A lone tyrosine, set among lysines and arginines, marked the binding site on the target, a helix-turn-helix transcriptional regulator from Eubacteriales. The binder was an antibody Fv. All structures and binding changes described here were computed, not measured.

Target sequence: MPISYKKLFVLMQEKGLTTYRIRKESILSQSTLQNLRRGDNVSTEAIATLCRILHCQPGDIMEYVDD

Starting heavy and light chains: VH: QVQLQESGPGLVKPSQTLSLTCSFSGFSLSTTGVSVGWIRQPSGKGLEWLAYIEYEGDKRYNPSLKSRLTISKDTSKNQVSLKITSVTAADTAVYFCARGRGPNFEYWGQGTLVTVSS VL: DIQMTQSTSSLSASVGDRVTITCRASQRIYFALAWYQQKPGKAVKLLIYYTDYLYSGVPSRFSGSGSGTDYTLTISSLQQEDFATYFCQQQDDGSATFGQGTKLEIK

A model of the two together, with the target as the first chain:
């Protein structure tokens, strides 16, 4: 898919927020986390939730990637 | 300046419980995102992650060892402790503590040797 | 449990060489891979996290790459101080499993 969430996972690593914690605290569903890991579709609500938690903007967690 | 120091018993008999303490300075485990973990290294072998504890108290354990491990913290004393039950010769190793962000271990202590011997 | 394999336990090289160290995961780890350097008498150092991000203060001759289950650490021009043991570590879902290590020795 042309959207990468690599920047999200790097920012999470740098801030010490793990996917385990997101799942344990029910911040995002397991299927949403899997879609983020794969670069598949997620809702803008999921993006807003992540931006609130990480105190950042959408461009800090996602990037358009050329085919 | 971040510093971590491990302390332990040096010698432990088989079947006993091994208790380790990590004392640290230059950071607080109450800081958002911070973790402290334990890693061991048997002589001439690789690194084996044991556990880490996060600033809010969340704990992660190596699944292959989790039934024997207990990690805890005392934030006011800047200490993190690890207990390993029912030790055998396979638990003989140098034990390191490290400060990180989740599993990303950025600062390591020098290690302390623990020998399990009859 | 995810297992990490470094198929080469020891590697000989000369100063100035380009060196590549490999690491394989037993399942996909979605780029959640770090590299560490260990020297006798020195604290273990984090070099790279999330496949290819250099940790602060690490020389630019170190780089990482990989995807899926296969990951590499590259040293573009080996220096005398780079002779050490290198460990990969998978960090997927808050886990922290290390590979067995690859010792880089003087040829």
């Amino acid at each position: 898919m042309p959207i990468s969430y690599k920047k999200l996972f790097v920012l999470m690593q740098e801030k010490g927020l793990t996917t385990y914690r997101i799942r344990k605290e029910s911040i995002l569903s397991q299927s949403t986390l899997q879609n983020l890991r794969r670069g598949d579709n997620v809702s803008t609500e999921a993006i807003a939730t992540l931006c609130r938690i990480l105190h950042c903007q959408p461009g800090d967690i996602m990037e358009y990637v050329d085919d | 300046q971040v510093q971590l120091q491990e302390s332990g018993p040096g010698l432990v008999k088989p079947s006993q419980t091994l208790s380790l303490t990590c004392s640290f300075s230059g950071f607080s485990l109450s800081t958002t995102g911070v973790s402290v973990g334990w890693i061991r290294q048997p002589s001439g072998k690789g690194l084996e992650w044991l556990a880490y504890i996060e600033y809010e108290g969340d704990k992660r354990y190596n699944p292959s060892l989790k039934s024997r491990l207990t990690i805890s913290k005392d934030t006011s004393k800047n200490q993190v402790s690890l207990k390993i039950t029912s030790v055998t010769a396979a638990d003989t190793a140098v034990y390191f503590c490290a400060r990180g962000r989740g599993p990303n271990f950025e600062y390591w202590g020098q290690g302390t040797l623990v020998t399990v011997s009859s | 449990d995810i297992q990490m394999t470094q198929s080469t336990s020891s590697l000989s090289a000369s100063v100035g060489d380009r060196v590549t160290i490999t690491c394989r995961a037993s399942q996909r780890i979605y780029f959640a891979l770090a590299w560490y350097q260990q020297k006798p008498g020195k604290a273990v150092k984090l070099l790279i996290y999330y496949t290819d991000y250099l940790y602060s203060g690490v020389p630019s001759r170190f780089s990482g790459s990989g995807s899926g289950t296969d990951y590499t650490l590259t040293i573009s021009s080996l220096q005398q101080e780079d002779f050490a043991t290198y460990f990969c570590q998978q960090q997927d879902d808050g886990s922290a499993t290390f590979g067995q290590g690859t010792k880089l020795e003087i040829k």

Numbering runs sequentially along each chain, following no antibody scheme. Binder residues are marked heavy or light, and all others belong to the target.

At the start, heavy R60 lay against that tyrosine, Y20, while heavy Y55 and heavy E56 met R21 and heavy D58 paired with K24. CDR-H3 reached Q13 and E14. Light Y49, light Y50 and light Y53 covered a helical face made of K6, F9, V10 and E14, and light Y30 rested on R37. Each round altered the incumbent, the best design so far, and was compared with it.

In round 1, introducing heavy P103Y was predicted to improve binding, and the variant became the incumbent. The proline, in CDR-H3, had only grazed Q13 and T18, and the tyrosine made no consistent contact, so the contacts did not explain the gain. Proline restricts the backbone, and removing it may have let the loop settle differently.

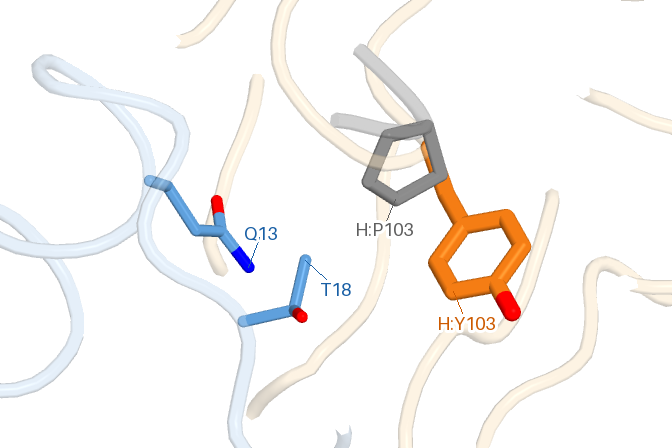
Heavy P103Y, with the old side chain in gray, the new one in orange, and target Q13 and T18 in blue. Throughout, dashed lines are the polar contacts of just the one model drawn; the description keeps to bonds found in a majority of the models.

The bottom line on round 2, heavy G33R + heavy R60G + light Y30H, was far poorer predicted binding. Heavy R33, in CDR-H1, brought a positive charge close to R21, and heavy G60 had no side chain to lay against Y20. Light H30 kept the tyrosine's contacts with R37 and R38. Elsewhere, packing against R21 and E14 was lost, although heavy R101 gained a hydrogen bond to the E14 backbone. Repulsion and an uncovered Y20 were both plausible costs.

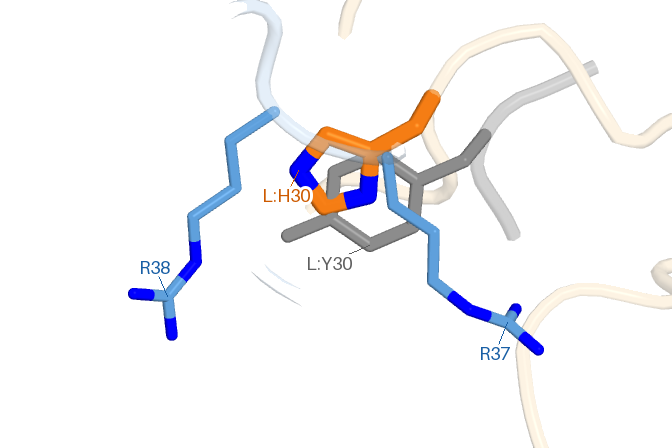
Light Y30H beside target R37 and R38.

For this binder, round 3's heavy E54W + heavy E56D + heavy Y103S was predicted to hinder binding. In CDR-H2, heavy W54 traded a salt bridge with R21 for packing against G16 and T18. Heavy D56 formed a salt bridge with R21, where the glutamate had packed, but also sat near the negative E25. Heavy S103 only brushed Q13, and heavy D58 stopped packing against K24. No single replacement could be blamed.

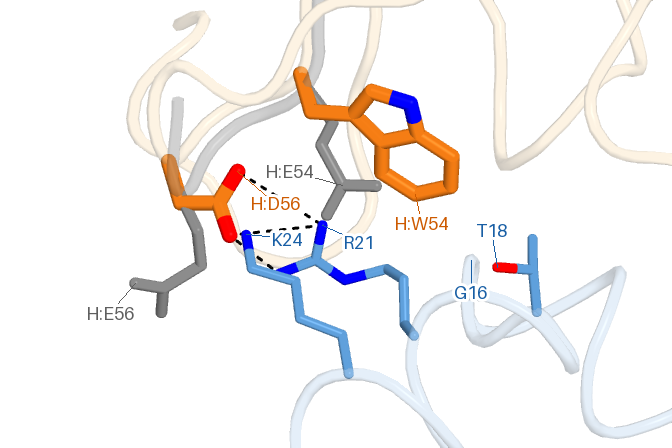
Heavy E54W + heavy E56D with target G16, T18, R21 and K24.

Round 4 brought light Y30F + light Y49E, and the computed verdict was strongly destabilizing for binding. Light Y30 had rested on R37 and R38, while light Y49, a framework residue, had packed against E14 and hydrogen-bonded to it. The variant could not be placed reliably on the target, leaving no new contacts to read. A glutamate facing E14 would be expected to repel it, but that remained an inference.

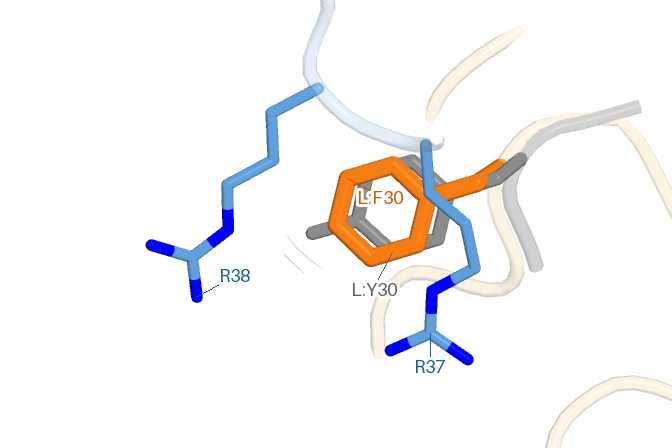
Light Y30F with target R37 and R38.

The heavy R60N variant of round 5 was predicted to bind less avidly than the incumbent. The CDR-H2 arginine had lain against Y20, whereas the asparagine held no lasting contact. An arginine's long side chain offers packing surface as well as charge, and asparagine was probably too short to reach the ring.

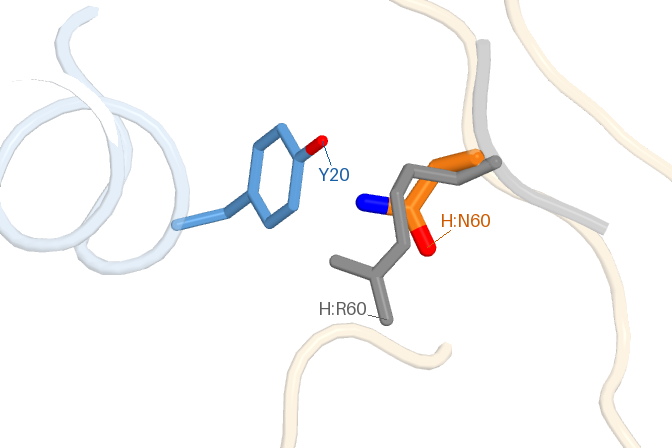
Heavy R60N beside target Y20.

Carrying heavy N104A + light Y53I, the round 6 design was modelled as a much weaker binder than the incumbent. Alanine removed a CDR-H3 hydrogen bond to Q13, and the isoleucine in CDR-L2 kept the tyrosine's contact with V10 but lost K6. The whole antibody shifted, making new contacts with F9, Q13 and Y20 while heavy E54, heavy E56 and heavy D58 lost interactions with R21. Either replaced residue may have helped to fix the orientation.

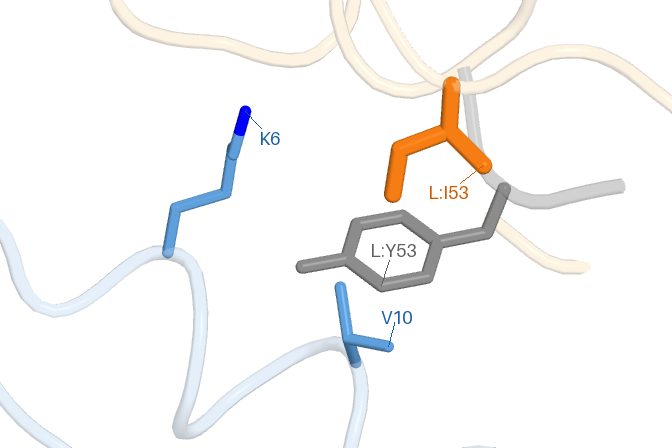
Light Y53I with target K6 and V10.

With heavy E54D + heavy R60A + heavy R101Q introduced in round 7, binding was expected to weaken. Heavy D54 preserved the salt bridge with R21. Heavy Q101 packed against E14 and hydrogen-bonded to its backbone, where the arginine had only skimmed the surface. Heavy A60, however, left Y20 behind, the likeliest cost in view of round 5.

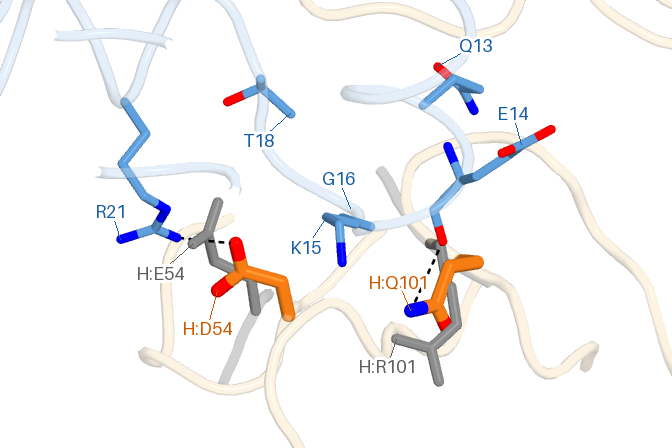
Heavy E54D + heavy R101Q with target Q13, E14, K15, G16, T18 and R21.

For heavy E54W + heavy R60I, in round 8, the upshot was essentially unchanged predicted binding, and the incumbent stayed. The tryptophan lay against T18, and both heavy position 54 and heavy D58 lost their salt bridges with R21. Isoleucine maintained the packing against Y20 that glycine, asparagine and alanine had lost. This suggested that heavy position 60 needed contact surface more than positive charge.

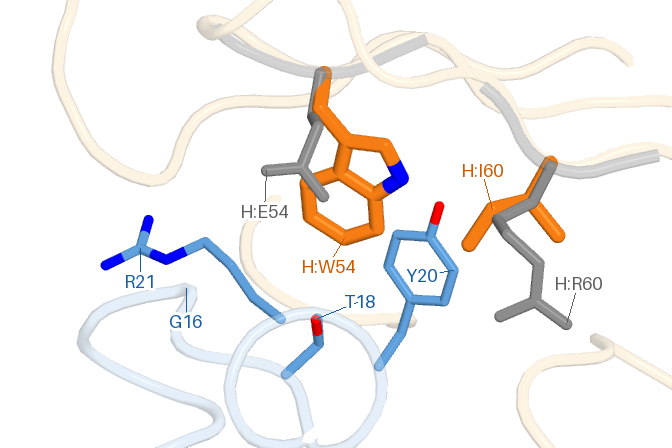
Heavy E54W + heavy R60I with target G16, T18, Y20 and R21.

In round 9, heavy E54D + heavy D58E was computed to be about binding-neutral and was not carried forward. Both replacements changed length while conserving charge. Heavy D54 still paired with R21. Heavy E58 gave up the aspartate's bridge to R21 but kept the one to K24, along with the packing against Y20 and K24. Flexible basic side chains can probably accommodate such small changes in an acid's reach.

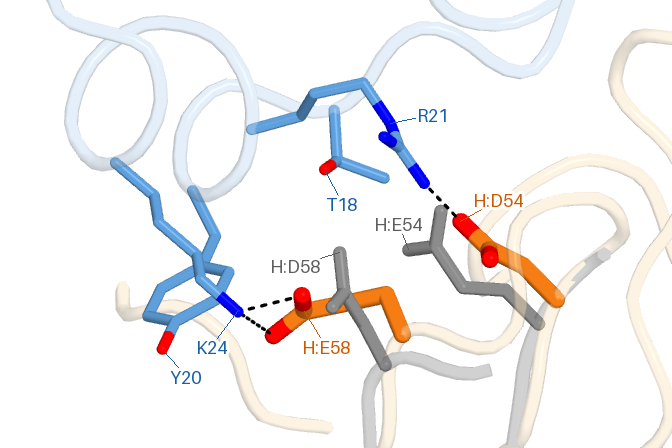
Heavy E54D + heavy D58E with target T18, Y20, R21 and K24.

The replacement in round 10 was light Y50R, and the predicted verdict was destabilizing for binding. This CDR-L2 tyrosine had spanned K6, F9, V10 and Q13, but arginine covered only F9 and V10. Light Q91 lost its hydrogen bond to Q13, while the heavy R101 backbone gained one. A broad, neutral ring probably suited this partly hydrophobic patch better than a positive charge near K6.

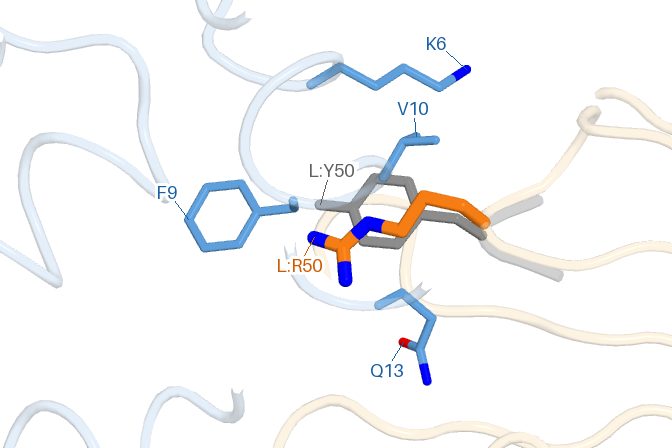
Light Y50R with target K6, F9, V10 and Q13.

The heavy E56Q + light A96L variant of round 11 was expected to bind more avidly than the incumbent, and took its place. Heavy Q56 kept the glutamate's packing against R21 and added a hydrogen bond to it. The neutral amide may also have eased repulsion from nearby E25. Light position 96, in CDR-L3, had no stable target contact before or after, though an indirect contribution could not be excluded.

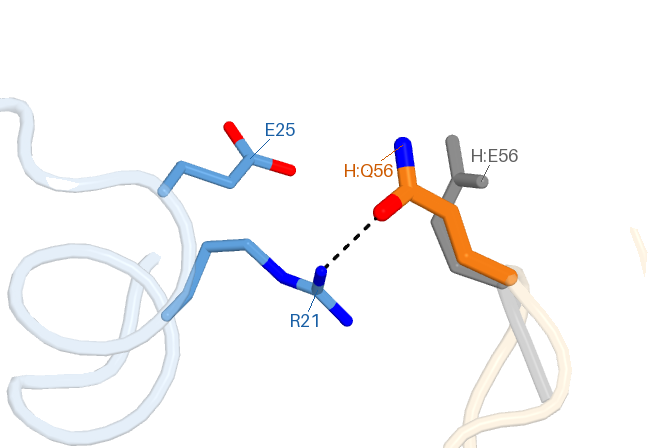
Heavy E56Q with target R21 and E25.

Carrying heavy V34L + heavy S35G + heavy G100K, the round 12 design was predicted to be a stronger binder and became the incumbent. Neither CDR-H1 position engaged the target before or after, and heavy K100 merely grazed T18. The gains appeared nearby in CDR-H3, where the backbones of heavy R101 and heavy Y103 now hydrogen-bonded to Q13 and heavy N104 packed against it. Meanwhile heavy Q56 lost its hydrogen bond to R21, heavy D58 its packing against Y20, and light Y50 its packing against Q13. Together, the replacements may have reseated the loop around Q13.

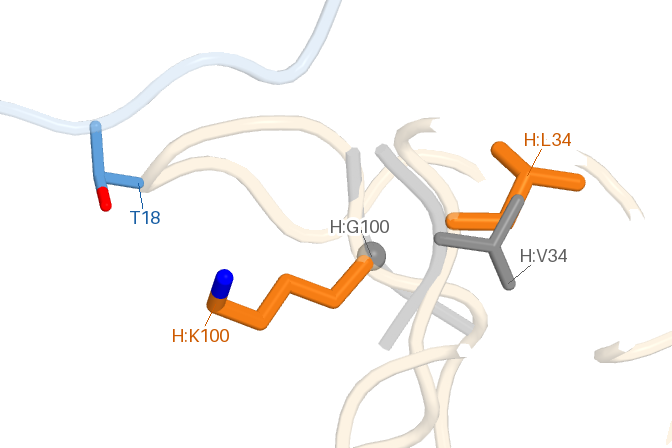
Heavy V34L + heavy G100K with target T18.

Introducing heavy Y103F + light Y49A in round 13 was predicted to weaken binding greatly. In the incumbent, heavy Y103 now lay against T18 and hydrogen-bonded to T19 and the Y20 backbone. Phenylalanine kept the packing and the backbone bond to Q13 but, lacking the hydroxyl, lost the bonds to T19 and Y20. Light A49 let go of E14, and a new hydrogen bond from light Y53 to E14 evidently did not make up for these losses.

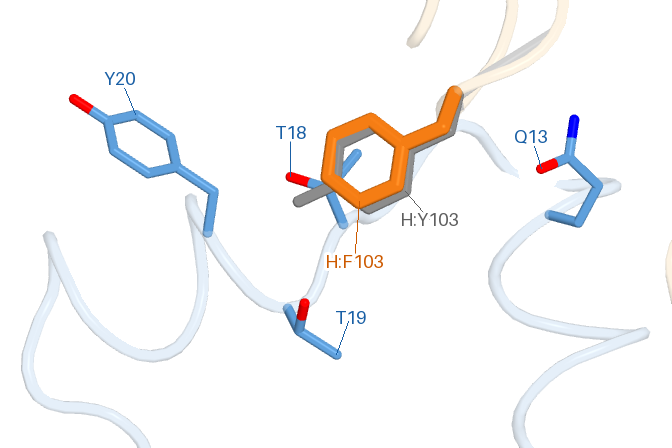
Heavy Y103F with target Q13, T18, T19 and Y20.

The bottom line on heavy R101L + light Y30G, in round 14, was poorer modelled binding. Leucine stayed against E14 and also met G16, but the backbone hydrogen bond to Q13 disappeared. In CDR-L1, glycine removed the ring that had rested on R37 and R38. Aromatic faces pair well with arginines, so either loss could have mattered.

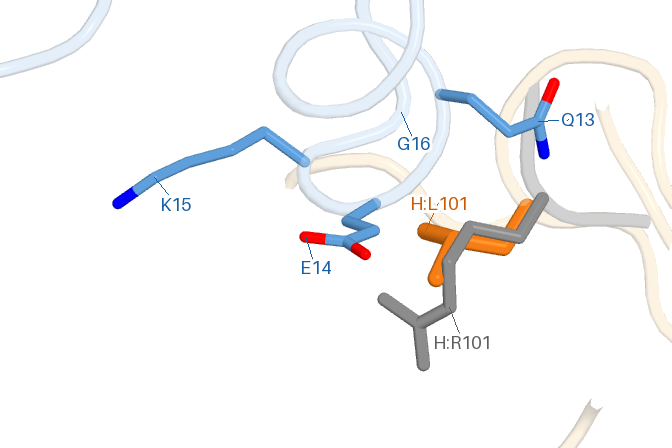
Heavy R101L with target Q13, E14, K15 and G16.

In round 15, light Y30L + light Y49P was predicted to hinder binding severely. Leucine reached R37 but no longer R38. Proline abandoned E14 and made only glancing contact with Q13, while heavy R101 and heavy N104 lost their hydrogen bonds to Q13. A proline in the framework may have disturbed the neighbouring CDR-H3 loop as well as removing a contact.

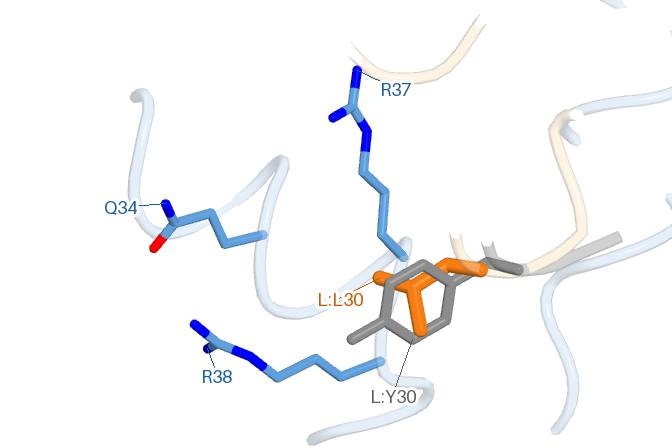
Light Y30L with target Q34, R37 and R38.

Round 16 combined heavy D58E + heavy Y103S + light G94D, and the computed verdict was destabilizing for binding. Heavy E58 kept its hold on K24 and added packing and a hydrogen bond with Y20. Light D94, in CDR-L3, formed a salt bridge with R23 where glycine had made no contact. Heavy S103, however, retained only the backbone bond to Q13, giving up T18, T19 and Y20, and heavy R101 lost its own bond to Q13. The losses apparently outweighed the additions.

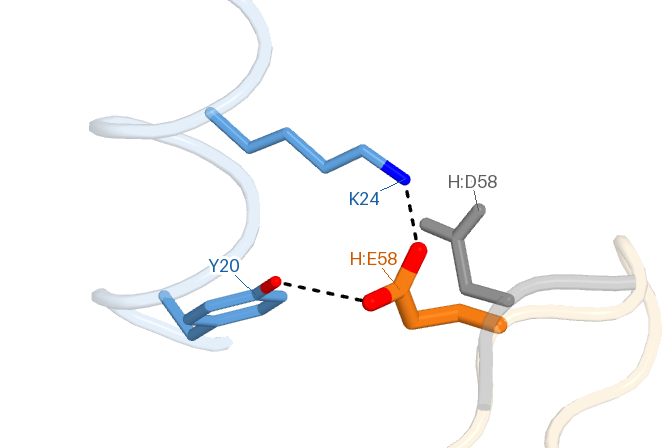
Heavy D58E with target Y20 and K24.

The best design overall was the round 12 incumbent, predicted to bind far better than the start and with a confidently modelled interface. It carried heavy V34L + heavy S35G + heavy E56Q + heavy G100K + heavy P103Y + light A96L.

Its sequences: VH: QVQLQESGPGLVKPSQTLSLTCSFSGFSLSTTGLGVGWIRQPSGKGLEWLAYIEYQGDKRYNPSLKSRLTISKDTSKNQVSLKITSVTAADTAVYFCARKRGYNFEYWGQGTLVTVSS VL: DIQMTQSTSSLSASVGDRVTITCRASQRIYFALAWYQQKPGKAVKLLIYYTDYLYSGVPSRFSGSGSGTDYTLTISSLQQEDFATYFCQQQDDGSLTFGQGTKLEIK

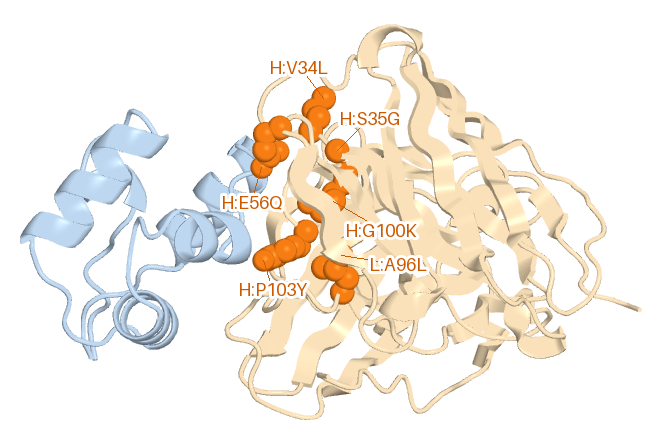
The whole final complex, with the target in pale blue, the binder in pale orange, and side chains that differ from the start as orange spheres.

The predictions favored a binder that surrounded Q13 with hydrogen bonds and covered the neighbouring surface with aromatic rings. Heavy N104, light Q91 and the backbones of heavy R101 and heavy Y103 supplied those bonds. Tyrosine appeared to suit heavy position 103, with its ring on T18 and its hydroxyl toward T19 and the Y20 backbone. Tyrosines were also retained at light position 49 against E14, light positions 50 and 53 around V10, and light position 30 against R37 and R38, although of these four only light Y50 was tested alone.

In CDR-H2, the predictions favored a side chain at heavy position 60 able to pack against Y20, such as arginine or isoleucine, and possibly a neutral amide at heavy position 56. Acids at heavy position 58, light position 52 and light position 92 matched K24, K6 and R37, respectively, but an added salt bridge did not appear to repay lost packing and hydrogen bonds. The changes to avoid, as modelled, were a short side chain at heavy position 60, loss of the interface tyrosines, and like charges placed near K6, E14, R21 or E25.